Scientist: The target is a winged helix-turn-helix transcriptional regulator from a Geodermatophilaceae bacterium.

Target sequence: MRRPIGWWLKHLDGLLDLGFEATLGVQDVSRRQWQILNGLSEGTPPSELLASLTVFEESGGVHEALASLVERGWLHSGHRMDRNIGTAPADASDAPPIDATGTSRGETSETPLVELTNEGRRQHARIAEEIRAMRTSVTEGLSADDYRAVVTGLARMAENLERRLARSSR

Starting binder: DSEEDRIEARAIYRIGRRALSPRQYRKFVRHLRSRNLTPREVVRNGRAILRARFGERFEELFEFR

This is the structural model for those sequences.
């Protein structure tokens, strides 16, 4: 049974996501846990990373993932984690920086809330390699020229539609 | 603060506009503009947000300068 290109685009996109999620599932790592590990490994300041991770979702899942990573010994909480991780205010309000003008109710600012342990760095590297292996398997049986032709063809089709849409809006 | 940083920051907004729904894009822009972020900070935060939405495949969808 032959399927059109639009069906394949949607299907492959979904399968790529499922392959990534399955790879993490074998490692017993949630998507949110992985995003935390990855961001910290790249040097993103913890408060900045956590704020970014909650733009589209409630903070509860992020706090749960942090607590799990600390319990596993992959993160170290630089502060006993109570008010900063596991017991953050129950509401999801963006508590404004109460002391943005220099008034602090406790430990401020410069102290990292969490950081990777050596074990966390090792586990991140190991899982990253599993993800790379999964990605490599996706292109099994394709030569480099085959892959390039697919990417080039998709880019050309997108360019054609963009030009058509630009002419229509004139 | 370099010209490269500004170019990359514009690319982040362009990627977000193309990849996110209109509602999500408004949240994305609001977050990136909620503080006086430098272009470098815009890139770092925008990548984290998009990676959170799209997973590790974000780089495959990333369009450079």
């Amino acid at each position: 049974m032959r399927r059109p290109i639009g069906w394949w685009l949607k299907h492959l996109d979904g399968l790529l996501d499922l392959g990534f999620e399955a790879t993490l599932g074998v490692q017993d790592v949630s998507r949110r846990q992985w995003q935390i590990l990855n961001g910290l490994s790249e040097g993103t300041p913890p408060s900045e990373l956590l704020a970014s991770l909650t733009v589209f979702e409630e903070s509860g899942g992020v706090h749960e993932a942090l607590a799990s990573l600390v319990e596993r010994g992959w993160l170290h909480s630089g502060h006993r984690m109570d008010r900063n991780i596991g017991t953050a205010p129950a509401d999801a309000s963006d508590a404004p920086p109460i002391d943005a003008t220099g008034t602090s109710r406790g430990e401020t600012s410069e102290t990292p809330l969490v950081e990777l342990t050596n074990e966390g760095r090792r586990q991140h590297a190991r899982i990253a390699e599993e993800i790379r292996a999964m990605r490599t398997s996706v292109t099994e049986g394709l030569s480099a020229d085959d892959y390039r032709a697919v990417v080039t063809g998709l880019a050309r089709m997108a360019e054609n539609l963009e030009r058509r849409l630009a002419r229509s809006s004139r | 603060d370099s010209e490269e940083d500004r170019i990359e920051a514009r690319a982040i907004y362009r990627i977000g506009r193309r990849a996110l729904s209109p509602r999500q894009y408004r949240k994305f822009v609001r977050h990136l503009r909620s503080r006086n972020l430098t272009p470098r900070e815009v890139v770092r935060n925008g990548r984290a947000i998009l990676r959170a939405r799209f997973g590790e495949r974000f780089e495959e969808l990333f369009e450079f300068r």

All structures and binding outcomes here are computed, not measured.

Is the binder's Lys27Arg mutant predicted to bind more strongly than the starting design?

Colleague: No, about equally, so the start remains the parent. Both side chains rest against target Phe56 from helix 2. Arginine adds a hydrogen bond to the target's Val55 backbone, with no evident benefit.

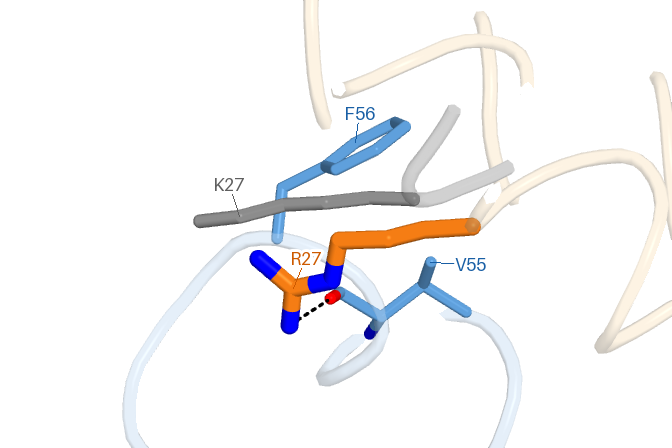
Binder Lys27Arg beside target Val55 and Phe56, with the old side chain gray, the new one orange and target residues blue. Only one of the repeated predictions is pictured each time, with dashes for its possible hydrogen bonds; the text goes by what most predictions agree on, which may be fewer bonds.

Scientist: Is it true that Arg51Met would leave binding unaffected?

Colleague: No, predicted binding rises, and this becomes the parent. In helix 3, arginine's salt bridge with target Glu42 gives way to a backbone hydrogen bond with target Gln35. Binder Glu56 also gains a salt bridge to target Arg31 and a hydrogen bond to Gln35, so the benefit may be partly indirect.

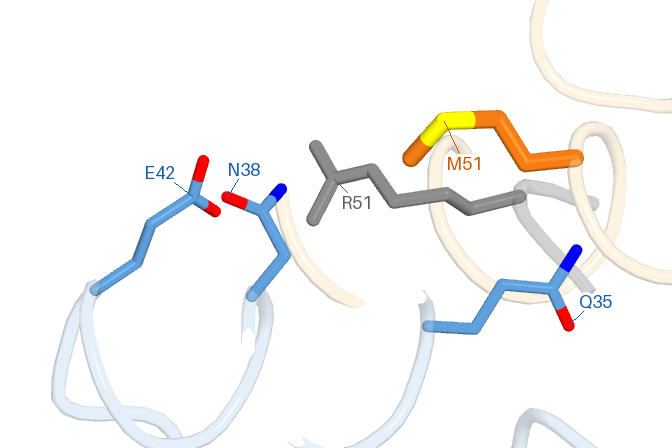
Arg51Met with target Gln35, Asn38 and Glu42.

Scientist: Arg44His would impair recognition of the target. True?

Colleague: True, predicted recognition suffers badly. This helix 3 arginine touches target Thr44 and pairs with target Glu48. Histidine only grazes the target's Glu42 and Thr44, and binder Asn45 stops packing against Glu48. A shorter, mostly neutral side chain probably cannot replace arginine's reach and charge.

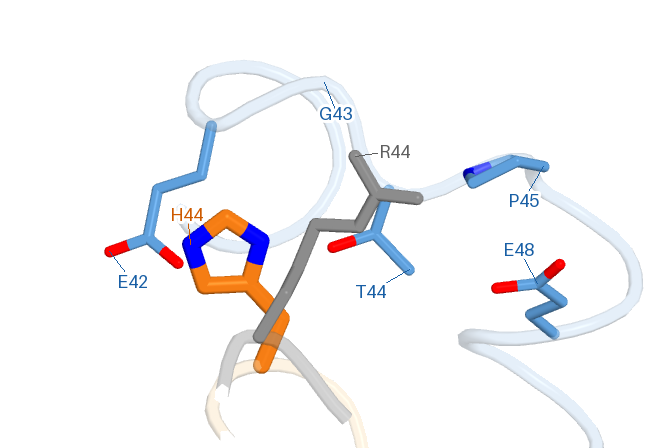
Arg44His with target Glu42, Thr44 and Glu48.

Scientist: Is His31Phe affinity-enhancing, affinity-reducing or affinity-neutral?

Colleague: Neutral in the prediction, so the parent stays. Either ring lies against target Ala51 and Val55 from helix 2, and phenylalanine's extra contact with target Ser52 makes little difference.

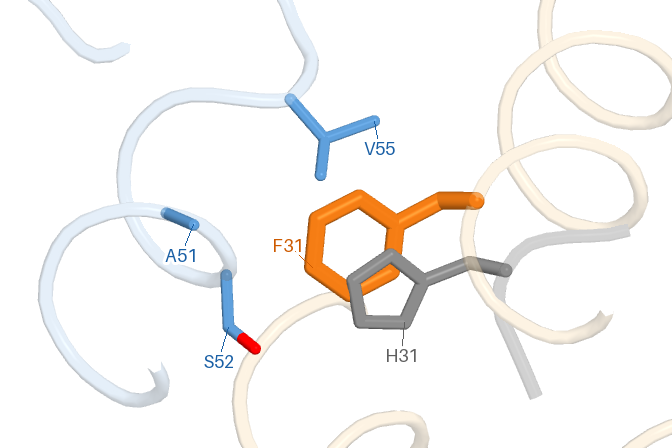
His31Phe with target Ala51, Ser52 and Val55.

Scientist: Does Arg18Met + Glu56Tyr reduce binding?

Colleague: Yes, it reduces predicted binding. In helix 1, methionine still touches target Glu162 but loses arginine's salt bridge. At loop position 56, tyrosine lies against target Asp17 and Phe20, giving up glutamate's links to target Arg31, Trp34 and Gln35. Each substitution removes a charge pair, so either could be responsible.

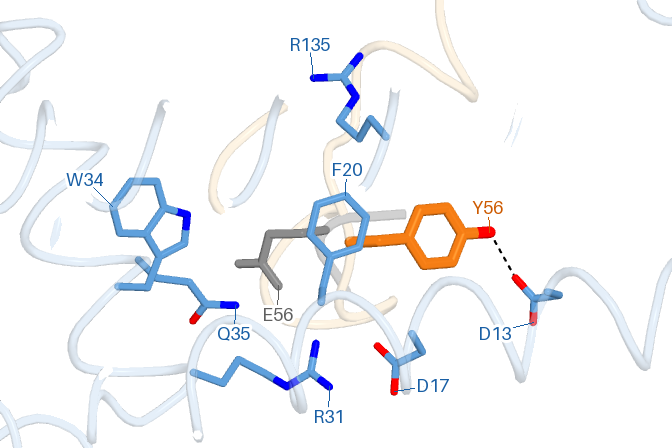
Glu56Tyr with target Asp17, Phe20, Arg31, Trp34 and Gln35.

Scientist: Glu60Asp: good idea or bad idea for binding?

Colleague: Neither, really; modelled binding holds steady. The shorter loop residue loses its salt bridge with target Arg135 and only brushes target Tyr147. Binder Phe62 gains contact with that tyrosine, which may compensate. The parent stays.

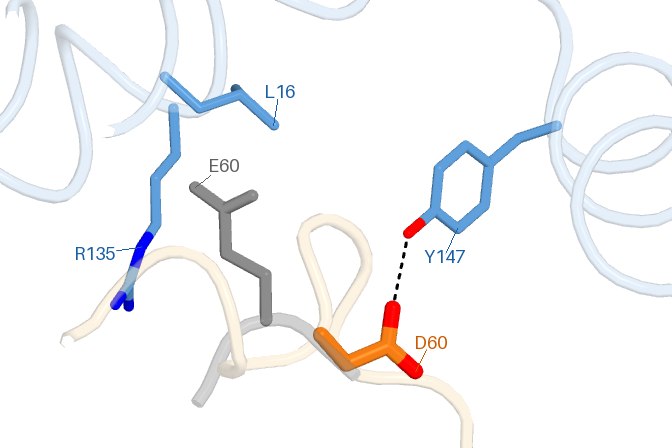
Glu60Asp with target Leu16, Arg135 and Tyr147.

Scientist: Is Ala52Gly + Phe64Glu a stronger binder than the parent?

Colleague: No, it is predicted to be far weaker. In the parent, Ala52 in helix 3 meets target Leu53, and loop residue Phe64 meets target Tyr147. The mutant cannot be placed reliably, so its contacts are unknown. Glycine may loosen the helix and glutamate may suit the aromatic patch poorly, but the effects cannot be separated.

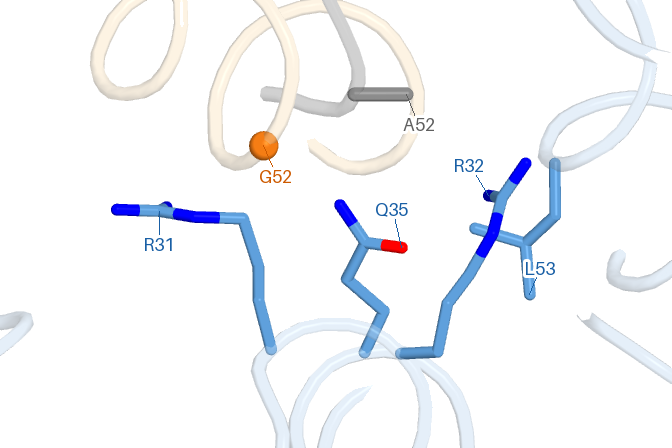
Ala52Gly with target Arg31, Arg32, Gln35 and Leu53.

Scientist: Would Arg57Tyr leave binding unaffected?

Colleague: No, binding is expected to drop. This loop arginine forms salt bridges with target Asp13 and Asp17. Tyrosine hydrogen-bonds to Asp13 and touches target Leu16, but lacks the charge this acidic patch seems to prefer. Binder Glu56 also loses target Gln35, and binder Phe64 loses target Tyr147.

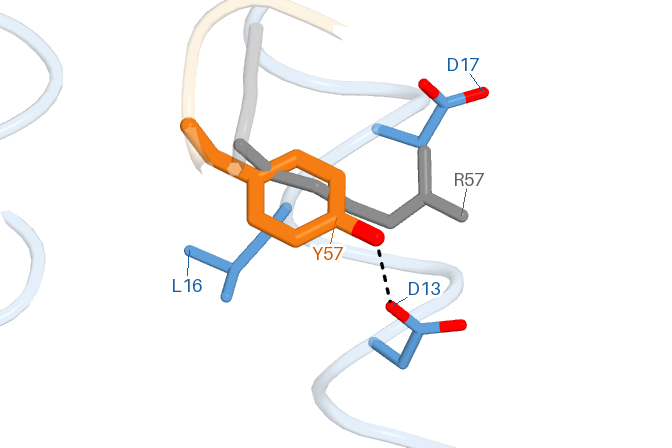
Arg57Tyr with target Asp13, Leu16 and Asp17.

Scientist: Gly16Ala would impair recognition. True?

Colleague: Not true; predicted recognition stays steady, and the parent is unchanged. Neither residue makes lasting target contact from helix 1. Binder Glu60 stops packing against target Arg135, apparently at little cost.

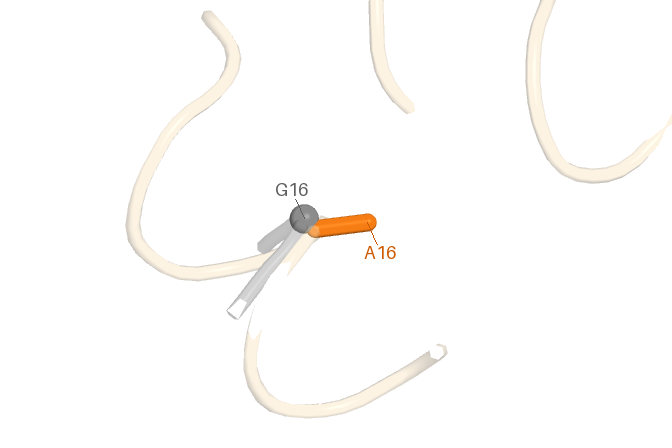
Gly16Ala, with no target residue near enough to draw.

Scientist: How would you categorise Leu37Phe?

Colleague: As affinity-neutral in the model, so it is not kept. Unlike leucine, phenylalanine reaches target Glu48 from this loop. Binder His31 and Arg44 gain hydrogen bonds to target Ser52 and Thr44, respectively. More contacts need not mean a better design.

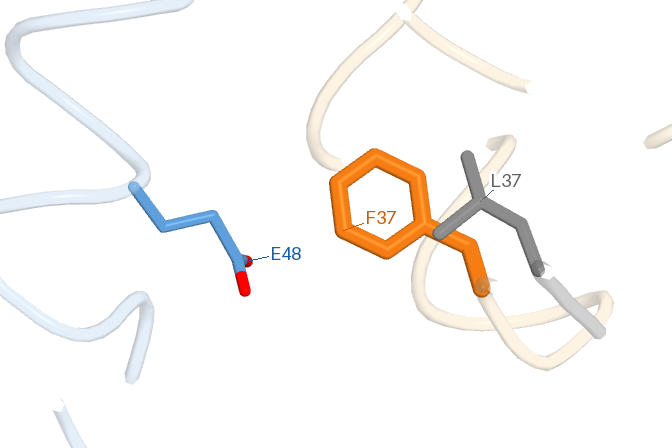
Leu37Phe with target Glu48.

Scientist: Does Gln24Glu + Ala48Ile reduce binding?

Colleague: No, it increases predicted binding, and both substitutions join Arg51Met in the parent. Position 24 in helix 2 touches target Phe56 either way. In helix 3, isoleucine settles against target Leu49, Ser52 and Leu53, which alanine scarcely reaches. Binder Phe62 and Phe64 also gain contacts with target Tyr147 and Ala144, respectively. Fuller hydrophobic packing is a plausible reason, though neither substitution is tested alone.

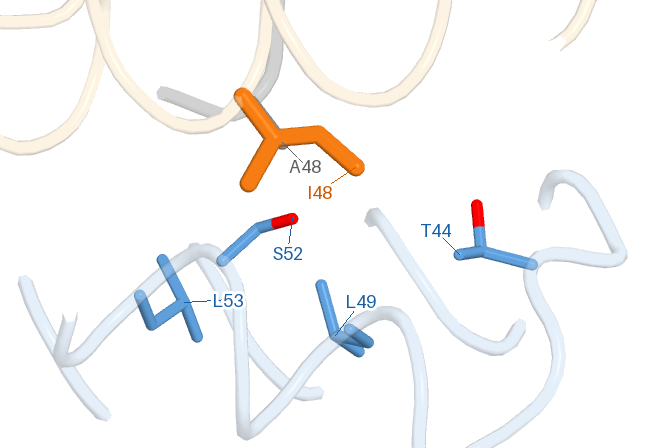
Ala48Ile with target Thr44, Leu49, Ser52 and Leu53.

Scientist: Is Asn45Glu a good or bad idea for binding?

Colleague: Bad, by the prediction; binding drops. From helix 3, asparagine hydrogen-bonds to target Glu48 and Ser52. Glutamate loses those bonds and puts a negative charge beside Glu48. Repulsion probably contributes, even though binder Arg35 gains a salt bridge to the same residue.

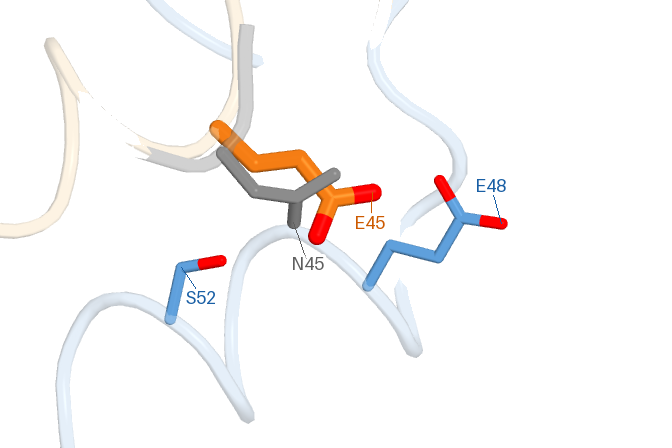
Asn45Glu with target Glu48 and Ser52.

Scientist: Does Phe62Leu + Phe64His bind more strongly than the parent?

Colleague: No, it is predicted to be equivalent, and the parent stays. In this loop, Leu62 keeps target Thr139 and Tyr147 but loses Leu16, Arg135 and Val138. His64 makes no lasting contact, whereas phenylalanine meets target Thr139, Ala144 and Tyr147. The contacts do not explain why these losses cost so little.

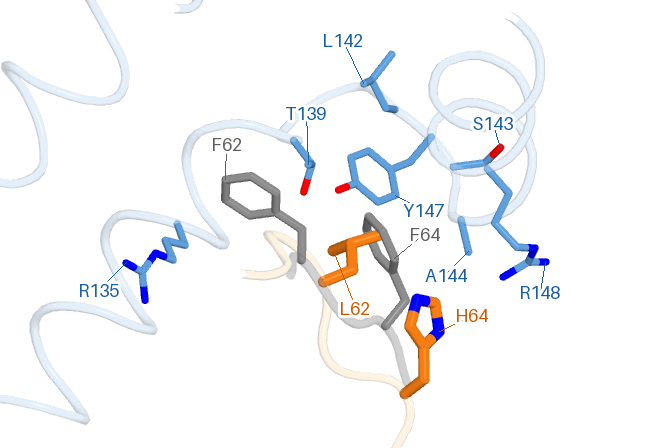
Phe62Leu + Phe64His with target Arg135, Thr139, Ala144 and Tyr147.

Scientist: Is it true that Asn45Ser + Phe64Lys would leave binding unaffected?

Colleague: Yes, essentially unaffected in the model, so neither is kept. Serine preserves a hydrogen bond to target Glu48, while Lys64 loses phenylalanine's packing. Binder Arg44 loses its salt bridge to Glu48, but binder Arg35 forms one and binder His31 adds a hydrogen bond there, perhaps compensating.

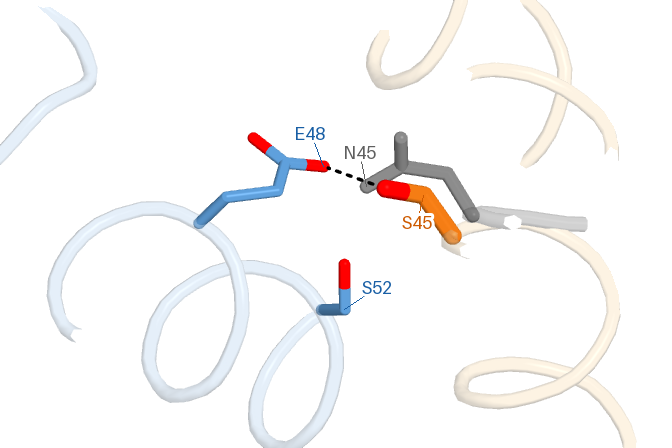
Asn45Ser with target Glu48 and Ser52.

Scientist: Arg35Met would impair recognition. True?

Colleague: Not true; computed recognition holds, and so does the parent. This loop position looks peripheral in both designs: arginine skims target Ala51, and methionine skims target Ser52.

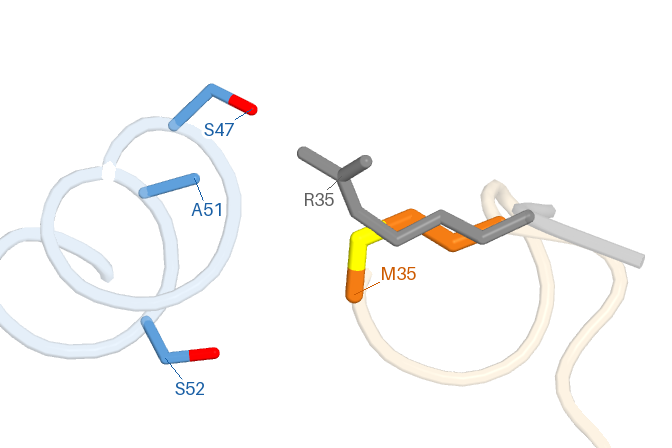
Arg35Met with target Ser47, Ala51 and Ser52.

Scientist: Is Met51Tyr + Phe62Ile affinity-enhancing, affinity-reducing or neutral?

Colleague: Strongly affinity-reducing, by the prediction. In the parent, Met51 rests against target Gln35, and Phe62 against target Leu16, Arg135, Val138, Thr139 and Tyr147. No dependable bound arrangement emerges for the mutant. Tyrosine's bulk or isoleucine's branching near the backbone might fit poorly, but neither can be singled out.

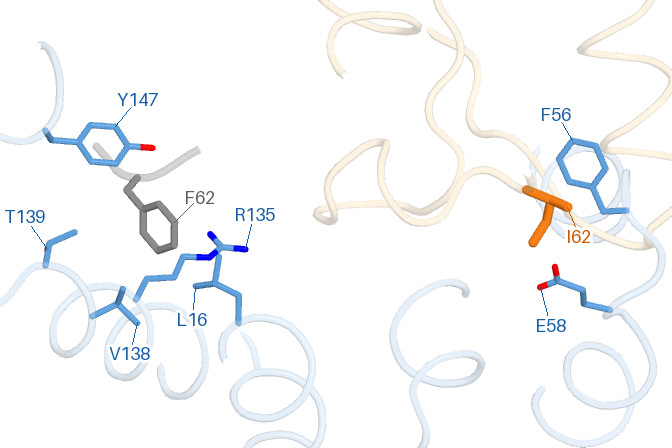
Phe62Ile, overlaid on the parent's pose, with target Leu16, Arg135, Val138, Thr139 and Tyr147.

Scientist: Which design is best overall?

Colleague: The one carrying Gln24Glu + Ala48Ile + Arg51Met. It is predicted to bind far better than the start, with a confidently modelled interface.

Its sequence: DSEEDRIEARAIYRIGRRALSPREYRKFVRHLRSRNLTPREVVRNGRIILMARFGERFEELFEFR

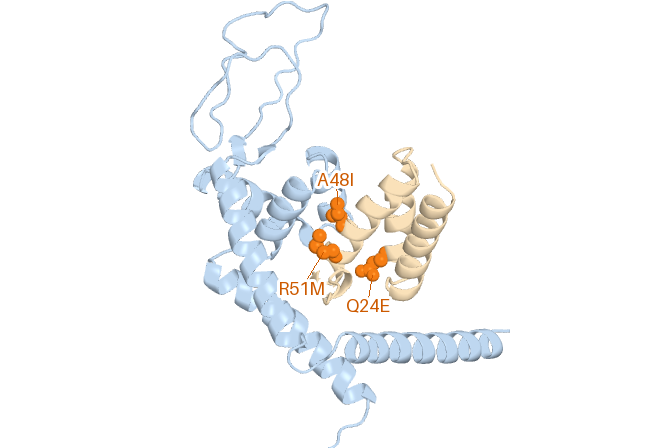
The final complex, with the target pale blue, the binder pale orange and the substituted side chains as orange spheres.

Scientist: What does this target want from a binder?

Colleague: The predictions favor a hydrophobic face on helix 3, with binder Ile48, Ile49 and Ala52 against the target stretch from Leu49 to Phe56, and methionine over arginine at 51. Around it, they favor complementary charges: binder Arg44 with target Glu48, and binder Arg57 with target Asp13 and Asp17. Binder Arg18 and Glu56, facing target Glu162 and Arg31, appear worth keeping too, though they are only tested together. Position 45 seems to suit a neutral hydrogen-bonding residue such as asparagine or serine.

Binder positions 27, 31, 35, 37 and 60 tolerate the substitutions tried, as does 62 with leucine and 64 with histidine or lysine in paired mutants. The predictions argue against an acid at 45, histidine at 44 and tyrosine at 57, and against the combinations Ala52Gly + Phe64Glu and Met51Tyr + Phe62Ile.